# Fitting a helical minibinder to a Zhenhengia yiwuensis nuclease domain

How can a binder cover a greasy patch while satisfying the acidic side chains and backbone groups around it? Burying nonpolar surface is generally favorable, but polar groups that lose their water need new partners. This is the problem posed by a site on the Phage-Barnase-EndoU-ColicinE5/D-RelE like nuclease 3 domain-containing protein of Zhenhengia yiwuensis.

Target sequence, possibly one domain of the protein: MRASRQCLRRLHDELREVICPEREIRGIFIDERTKKHIRRRHPYTYKLYFDKLVEVLREPDYIGIDGLATGRFELVKWYKDPLLVALKIDEQYRIFVSSMYIIEPGRIKKRIEYGTLKGIEIHKVEHKKINCV

Starting minibinder, 88 residues: MAGLSPEERKKKQELLSELARLGSRVWELNIKHAHTMIQLKGIKKPLNKEEKAQRKKLEKEALKKFNKEMKEVQKKYKERKKELEALQ

Predicted complex (target, then binder):
């Protein structure tokens, strides 16, 4: 029986070029195990920010590549708290949300200096003929 | 509070440009290293003992090269950042 999973959206081409330049990405998903994990491990983040997950994927402020050699990357968006969404690329080139939590602002500054986190610009309309709602 | 002289403003612009270049180099070194490590690990075939040892050797060599290049770039970055801070 296949694990219950939800497709959240597609990955922007700008981000795909960083993490997997020669491969198509089939989409970004979350399953119920991950939702339970986030709620259990990071209950404050879950209560405040879980409803922001899709917005982080759509309009991130930073991309992090510290774990990219093992198929992991992060997207960060600055709300009142800097919210990190941890992601993993599987063998079938699907992306799964693996965790979500608030990261300390000083950590962001250090990772930018170390070159493992970078600000990103996303073209608003990457898909043609479809309005972004 | 005194502004920067024309020479100091020119030096400041040169430092900002160099810091941007070095920052791009740091990012690109991290990307190259990640892609190198992915290539070394990329085939999920069973490896025998000798093949695992060879892969581990290549991973160690790649890491050594990455650390050397990164150390050099980050040293220059720190030096230029200190120079910029001295100009306020």
């Amino acid at each position: 029986m296949r694990a219950s999973r939800q497709c959240l959206r597609r990955l922007h081409d700008e981000l795909r070029e960083v993490i997997c330049p020669e491969r198509e990405i089939r989409g970004i998903f979350i399953d119920e195990r991950t939702k339970k994990h986030i709620r259990r491990r990071h209950p404050y983040t879950y209560k405040l920010y879980f409803d922001k997950l899709v917005e982080v994927l759509r309009e991130p402020d930073y991309i992090g590549i510290d774990g990219l050699a093992t198929g992991r990357f992060e997207l960060v968006k600055w709300y009142k708290d800097p919210l990190l969404v941890a992601l993993k690329i599987d063998e079938q080139y699907r992306i799964f949300v693996s965790s979500m939590y608030i990261i300390e602002p000083g950590r962001i500054k250090k990772r930018i200096e170390y070159g493992t986190l970078k600000g990103i610009e996303i073209h608003k309309v990457e898909h043609k003929k479809i309005n972004c709602v | 509070m005194a502004g920067l002289s024309p020479e100091e403003r020119k030096k400041k612009q040169e430092l900002l440009s160099e810091l941007a270049r070095l920052g791009s180099r740091v990012w690109e070194l991290n990307i190259k290293h990640a892609h190198t490590m992915i290539q070394l690990k990329g085939i999920k075939k069973p490896l025998n003992k000798e093949e695992k040892a060879q892969r581990k050797k290549l991973e160690k060599e790649a890491l050594k090269k990455f650390n050397k290049e990164m150390k050099e770039v980050q040293k220059k970055y720190k030096e230029r950042k200190k120079e910029l801070e001295a100009l306020q």

Binder helix 1 supplies most of the starting interface, lying against target Ile65, Leu68, Ala69 and their neighbors. Binder Lys44, in a loop, and Lys81, in helix 2, form salt bridges with target Glu91 and Glu113, respectively.

All structures and binding outcomes here are computed rather than measured. Each variant makes substitutions in the best binder so far, called the incumbent, and is compared with it.

## 1. Val26→Ile and Ile38→Lys

Does the variant with Val26→Ile and Ile38→Lys hold on to the target more tightly?

Result: Seemingly not; its predicted grip loosens greatly. In the incumbent's helix 1, Val26 grazes target Tyr114 and Gly115, and Ile38 rests against target Leu68. The variant cannot be placed reliably, and the effects of added bulk and added charge cannot be separated. The starting design stays.

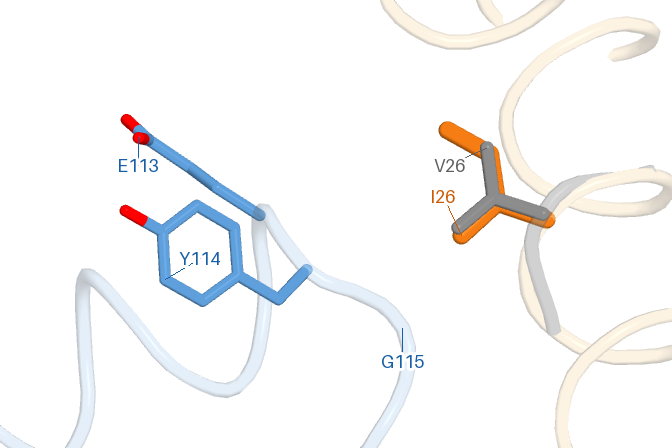
Val26→Ile, laid onto the earlier pose near target Glu113, Tyr114 and Gly115, with the old side chain gray, the new one orange and target residues blue. Each close-up shows one of several predicted models, with close polar atoms joined by dashes; the text follows the consensus of the predictions, so the two can differ.

## 2. Trp27→Lys and Asn30→His

Consider Trp27→Lys with Asn30→His. Does the pair raise, lower, or preserve binding?

Result: It roughly preserves predicted binding. In helix 1, binder Trp27 covers target Ile65, Gly115, Leu117 and Lys118, while Asn30 hydrogen-bonds to the target's Gly115 backbone. The variant docks differently, with Lys27 brushing target Ala69 and His30 hydrogen-bonding to target Glu22. The tie therefore says little about lysine in the original pose, and the incumbent stays.

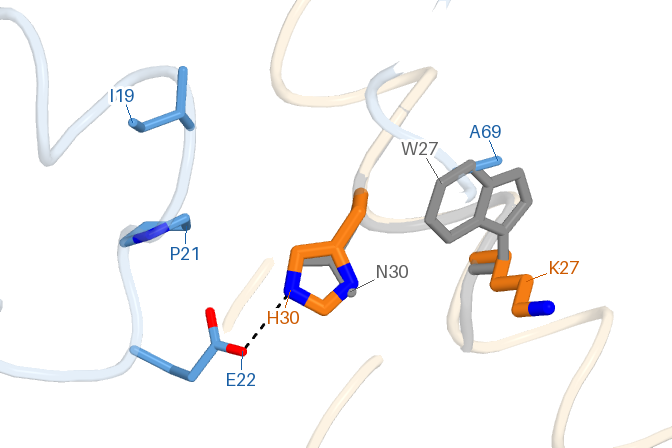
Trp27→Lys and Asn30→His near target Ile19, Pro21, Glu22 and Ala69, with the old binder laid onto the new pose.

## 3. Val26→Ile and Trp27→Phe

What is the impact of Val26→Ile and Trp27→Phe on binding strength?

Result: Predicted strength decreases sharply. Both original residues lie by target Gly115, and no dependable pose emerges once they change. A smaller ring may cover too little, or isoleucine may crowd the target loop. Neither is kept.

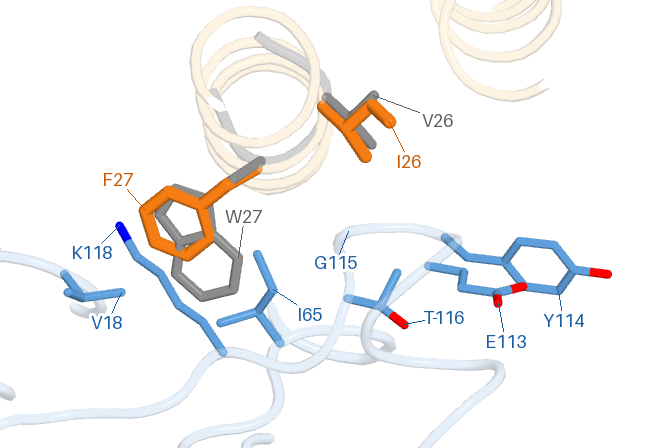
Trp27→Phe and Val26→Ile, laid onto the earlier pose near target Ile65, Tyr114, Gly115 and Lys118.

## 4. Tyr77→Met

A quick check on Tyr77→Met: gain, loss, or wash?

Result: A predicted wash. Binder Tyr77, in helix 2, has no lasting target contact, and methionine only skims target Glu113. Binder Trp27 picks up contact with target Thr116, apparently to little effect, and tyrosine stays.

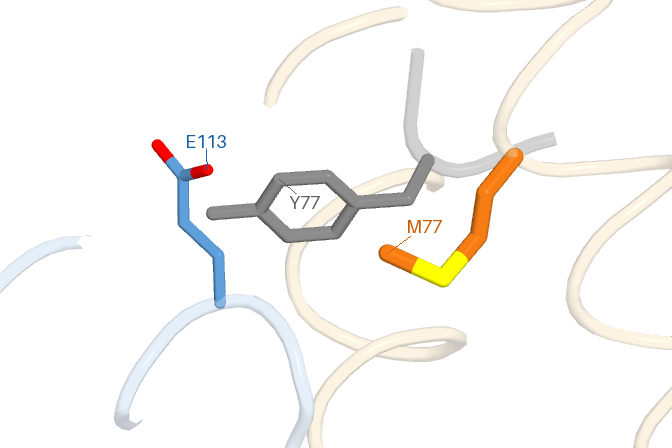
Tyr77→Met beside target Glu113.

## 5. Trp27→Phe, Ala34→Phe and Gln74→Arg

Do Trp27→Phe, Ala34→Phe and Gln74→Arg give a tighter hold on the target?

Result: Seemingly not; the modelled grip is far looser. Besides shrinking the ring at position 27, the variant adds bulk where alanine meets target Leu68 and charge where helix 2 grazes target Tyr114. With no trustworthy pose, the loss cannot be apportioned. All three are dropped.

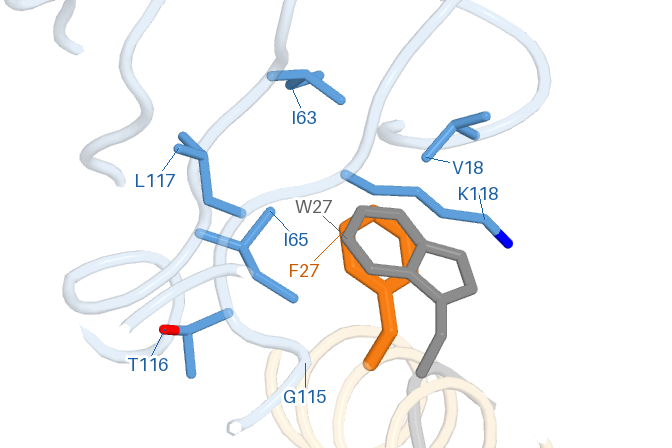
Trp27→Phe among target Val18, Ile65, Gly115, Leu117 and Lys118.

## 6. Val26→Phe and Lys81→Ile

Consider Val26→Phe with Lys81→Ile. Is binding raised, lowered, or preserved?

Result: Predicted binding is greatly lowered. Isoleucine cannot keep the salt bridge to target Glu113, and phenylalanine may be too large to sit beside target Tyr114 and Gly115. Either could explain why the variant finds no convincing position, and it is discarded.

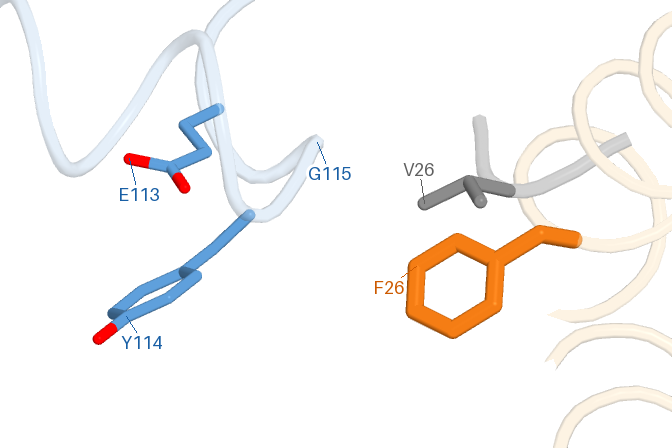
Val26→Phe beside target Glu113, Tyr114 and Gly115.

## 7. His35→Tyr and Ile38→Tyr

How do His35→Tyr and Ile38→Tyr affect binding strength?

Result: Computed strength decreases. Binder His35, in helix 1, hydrogen-bonds to the backbone of target Val18 and leans on target Pro21; a turn later, Ile38 meets target Leu68. Two large rings may overfill this region, although the variant's pose is too uncertain to tell. The incumbent stays.

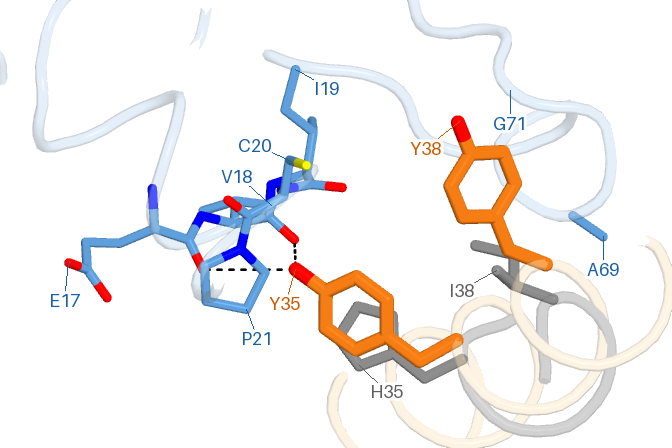
His35→Tyr and Ile38→Tyr near target Val18, Ile19, Pro21 and Ala69.

## 8. Trp27→Gln

Is Trp27→Gln a gain, a loss, or a wash?

Result: A large predicted loss. Glutamine can donate a hydrogen bond, as tryptophan can, but lacks the broad nonpolar face that covers target Ile65 and Leu117. The variant has no reliable placement, suggesting that the original pose depends on that face. Tryptophan stays.

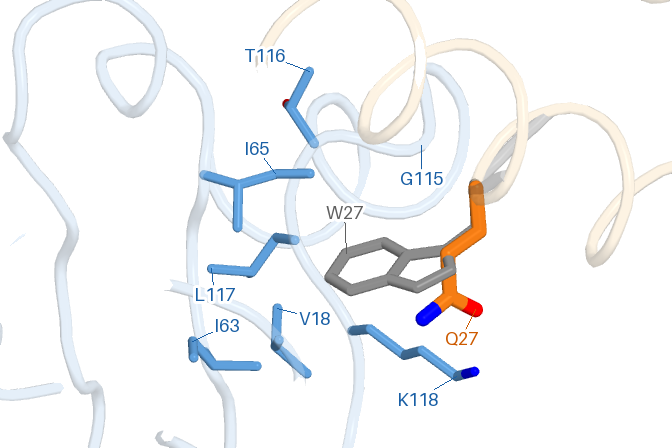
Trp27→Gln, laid onto the earlier pose among target Ile65, Gly115, Leu117 and Lys118.

## 9. Lys44→Ala

Does the Lys44→Ala variant hold on more tightly?

Result: Seemingly not; its predicted grip stays similar. The binder loop trades its salt bridge with target Glu91 for simple contact with the same residue. The bridge probably contributes little, as is common when water competes for both charges. The incumbent is unchanged.

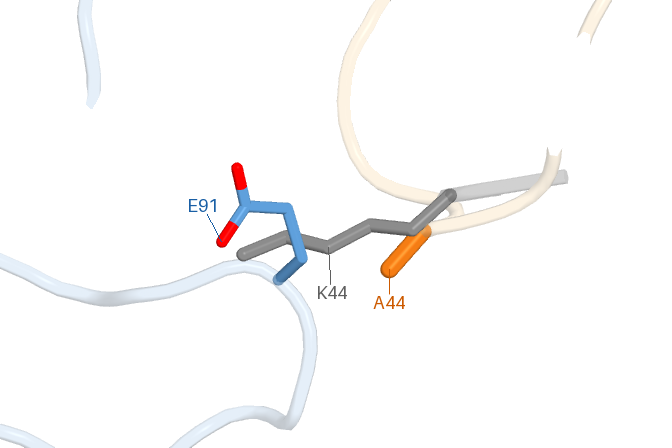
Lys44→Ala beside target Glu91, with the old binder laid onto the new pose.

## 10. Asn30→Tyr, His35→Phe and Lys81→Arg

Consider Asn30→Tyr, His35→Phe and Lys81→Arg. Do they raise, lower, or preserve binding?

Result: They lower predicted binding steeply. The original residues all make polar contacts, with the target's Gly115 backbone, Val18 backbone and Glu113 side chain, respectively. Phenylalanine cannot reproduce histidine's hydrogen bond, but with three changes and no credible pose, the cause remains open. None is kept.

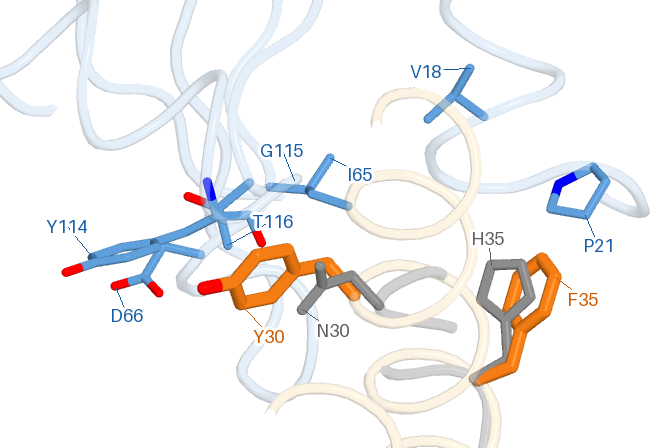
His35→Phe and Asn30→Tyr, laid onto the earlier pose near target Val18, Pro21, Ile65 and Gly115.

## 11. Trp27→Phe

What does Trp27→Phe alone do to binding strength?

Result: Predicted strength falls sharply, and the pose becomes uncertain. An aromatic ring as such seems insufficient: spanning target Ile65, Leu117 and Lys118 probably takes tryptophan's larger indole. This substitution could by itself account for the losses in variants 3 and 5, though their other changes may also hurt. Tryptophan stays.

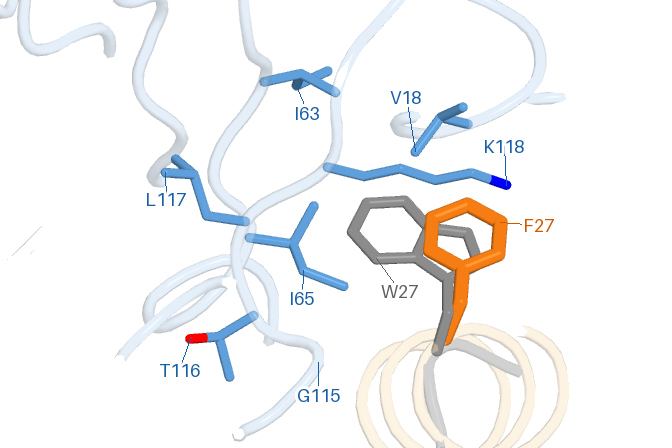
Trp27→Phe, laid onto the earlier pose among target Val18, Ile65, Leu117 and Lys118.

## 12. Ile38→Arg

A quick check on Ile38→Arg: gain, loss, or wash?

Result: A predicted gain. Where isoleucine rests on target Leu68, arginine hydrogen-bonds to the target's Ile19 backbone and forms a salt bridge with its Glu22. A long polar side chain apparently reaches partners that isoleucine cannot use.

Elsewhere, binder Asn30 settles against target Ile65, and binder Gln74 touches and hydrogen-bonds to target Tyr114. Binder Asn30 and His35 lose their bonds to the target backbone, and Trp27 leaves target Gly115. This variant becomes the incumbent.

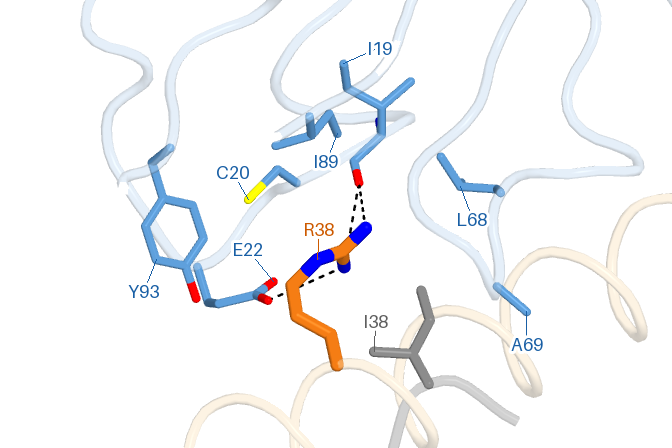
Ile38→Arg near target Ile19, Cys20, Glu22 and Leu68.

## 13. Asn30→Tyr and Arg38→Gln

Does the variant with Asn30→Tyr and Arg38→Gln hold on more tightly?

Result: Seemingly yes; the predicted grip tightens. Binder Tyr30 extends beyond target Ile65 to its Asp66 and Thr116. Binder Gln38 gives up the salt bridge, keeps the bond to target Ile19 and lies against target Cys20. Binder His35 again engages target Val18 and Pro21.

Neither substitution earns sole credit, but a charge at position 38 appears dispensable, and Tyr30, also present in variant 10, is acceptable in this company. Both carry forward.

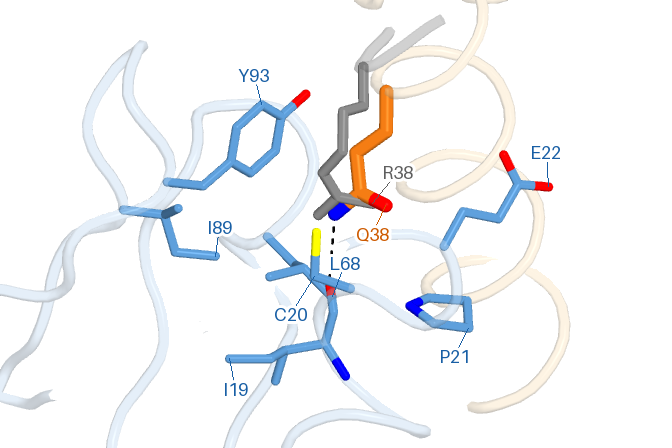
Arg38→Gln near target Ile19, Cys20, Pro21 and Glu22.

## 14. Gly23→Ala

Consider Gly23→Ala. Does it raise, lower, or preserve binding?

Result: It raises predicted binding. Glycine lightly touches target Glu113, Tyr114 and Gly115, and alanine adds only a glancing contact with target Ile112. These contacts hardly explain the gain; alanine's stronger helical preference may steady helix 1. Ala23 joins the incumbent.

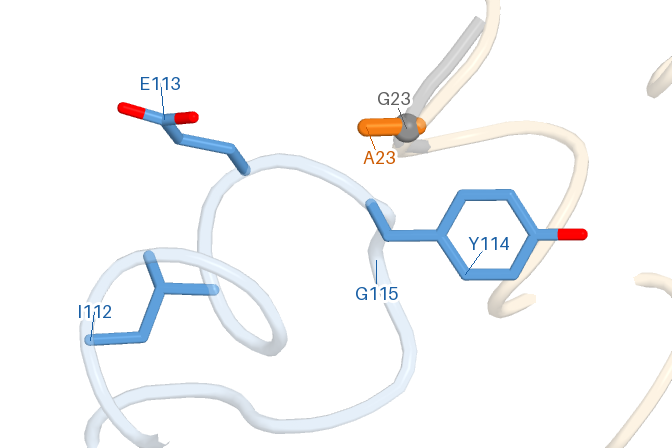
Gly23→Ala beside target Ile112, Glu113, Tyr114 and Gly115.

## 15. Gln74→Lys and Lys81→Arg

What is the impact of Gln74→Lys and Lys81→Arg on binding strength?

Result: Predicted strength is essentially unaffected. Binder position 74 lets go of target Tyr114, and the salt bridge from position 81 to target Glu113 fades to a slight touch. Binder Lys44 also loses a hydrogen bond to the target's Glu91 backbone. The contacts do not explain why this costs so little. The incumbent stays.

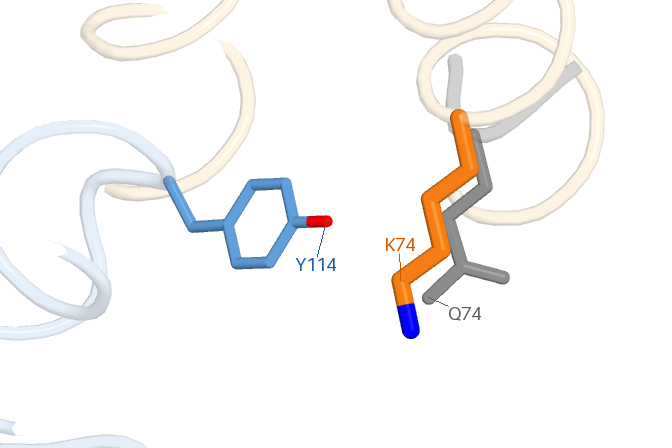
Gln74→Lys beside target Tyr114.

## 16. Gln74→Lys

Is Gln74→Lys alone a gain, a loss, or a wash?

Result: A computed wash. The hydrogen bond and close contact with target Tyr114 disappear again, as does the bond from binder Lys44 to target Glu91. These interactions seem to add little, perhaps because bonds to water replace them. The substitution is not adopted here.

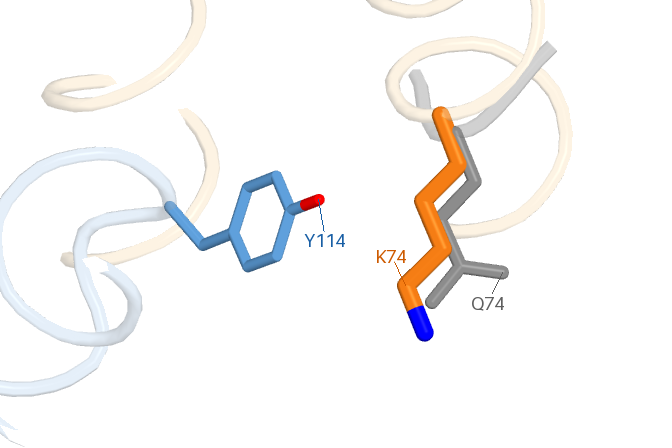
Gln74→Lys and target Tyr114 in close-up.

## 17. Val26→Ala

Does the Val26→Ala variant grip the target more tightly?

Result: Seemingly not; its predicted grip loosens greatly. The incumbent's Val26 now sits snugly against target Tyr114 and Gly115. Alanine keeps no steady contact, the pose shifts, and binder Lys44 loses its bond to target Glu91. Valine's branched side chain probably helps seat the helix, and it stays.

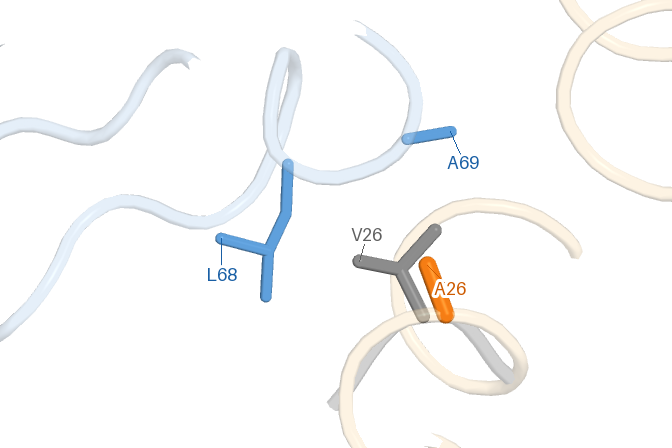
Val26→Ala with target Leu68 and Ala69, the old binder laid onto the new pose.

## 18. Tyr30→Phe

Consider Tyr30→Phe. Is binding raised, lowered, or preserved?

Result: Predicted binding is greatly lowered. Binder Tyr30 lies against target Ile65, Asp66 and Thr116, and removing just its hydroxyl leaves no dependable pose. A polar tip may suit those partly polar neighbors, but no specific hydrogen bond is evident, so the size of the loss is unexplained. Tyrosine stays.

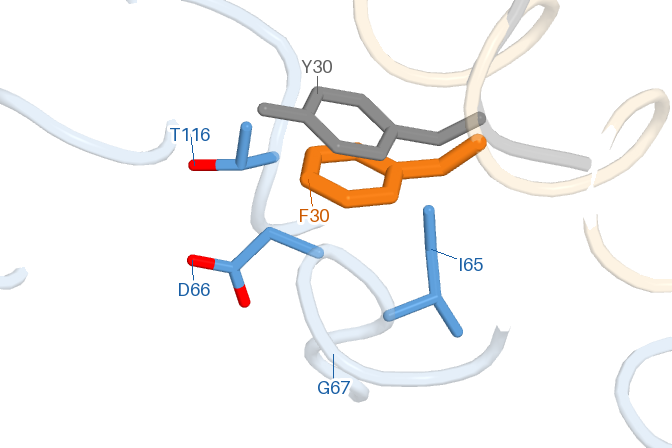
Tyr30→Phe, laid onto the earlier pose near target Ile65, Asp66, Gly67 and Thr116.

## 19. His35→Arg, Gln74→Lys and Tyr77→Phe

How do His35→Arg, Gln74→Lys and Tyr77→Phe affect binding strength?

Result: Predicted strength increases. Binder Arg35 keeps histidine's contacts with target Val18 and Pro21 and adds a hydrogen bond to the target's Glu17 backbone; arginine's donors generally suit the carbonyls at a helix end. Binder Lys74 rests on target Tyr114 without glutamine's hydrogen bond. The incumbent's Tyr77 also meets target Tyr114 by now, and Phe77 extends that contact to target Glu113.

Binder Trp27 gains target Val18 and loses target Leu117, while binder Val26 and Ile31 release target Gly115 and Ile65, respectively. Gln74→Lys alone is neutral, which points toward the other substitutions or the combination. All three carry forward.

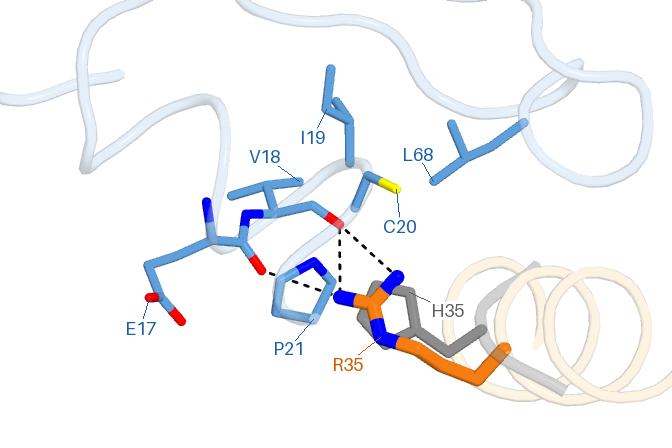
His35→Arg near target Glu17, Val18, Ile19 and Pro21.

## What this target wants from a binder

Variant 19 is the best design overall, with a confidently modelled interface and far better predicted binding than the start. It carries Gly23→Ala, Asn30→Tyr, His35→Arg, Ile38→Gln, Gln74→Lys and Tyr77→Phe.

Final sequence: MAGLSPEERKKKQELLSELARLASRVWELYIKHARTMQQLKGIKKPLNKEEKAQRKKLEKEALKKFNKEMKEVKKKFKERKKELEALQ

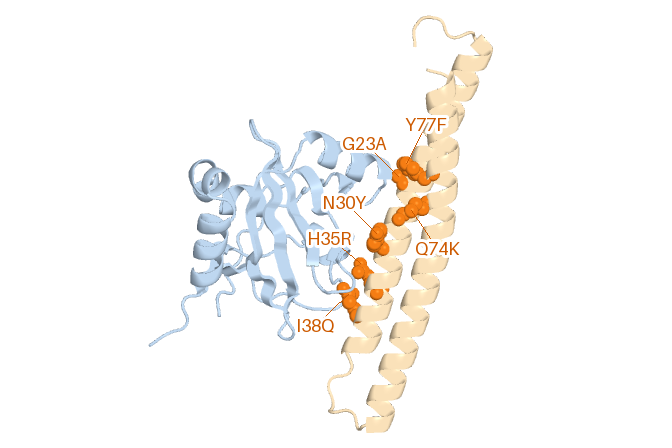
The whole final complex, with the target pale blue, the binder pale orange and side chains that differ from the start as orange spheres.

The predictions favor an interface centered on binder helix 1: valine at 26 against target Tyr114, tryptophan at 27 across target Val18, Ile65, Thr116 and Lys118, and tyrosine at 30 against target Ile65, Asp66 and Thr116. Alanine is preferred to glycine at binder position 23. Binder His33, Ala34 and Met37 cover target Leu68 and Ala69, though none is tested alone.

Farther along, the favored designs offer hydrogen-bond donors to the target backbone from Glu17 to Ile19, ultimately through binder Arg35 and Gln38. In helix 2, binder Lys74, Phe77 and Lys81 meet target Glu113 and Tyr114. These positions appear more tolerant, as does binder loop position 44.

The predictions argue against trimming the binder's central side chains in this pose, even by changes as mild as Val26→Ala, Trp27→Phe or Tyr30→Phe. Larger residues at 26 and phenylalanine or tyrosine at 34, 35 or 38 also warrant caution, although that evidence comes only from combined substitutions.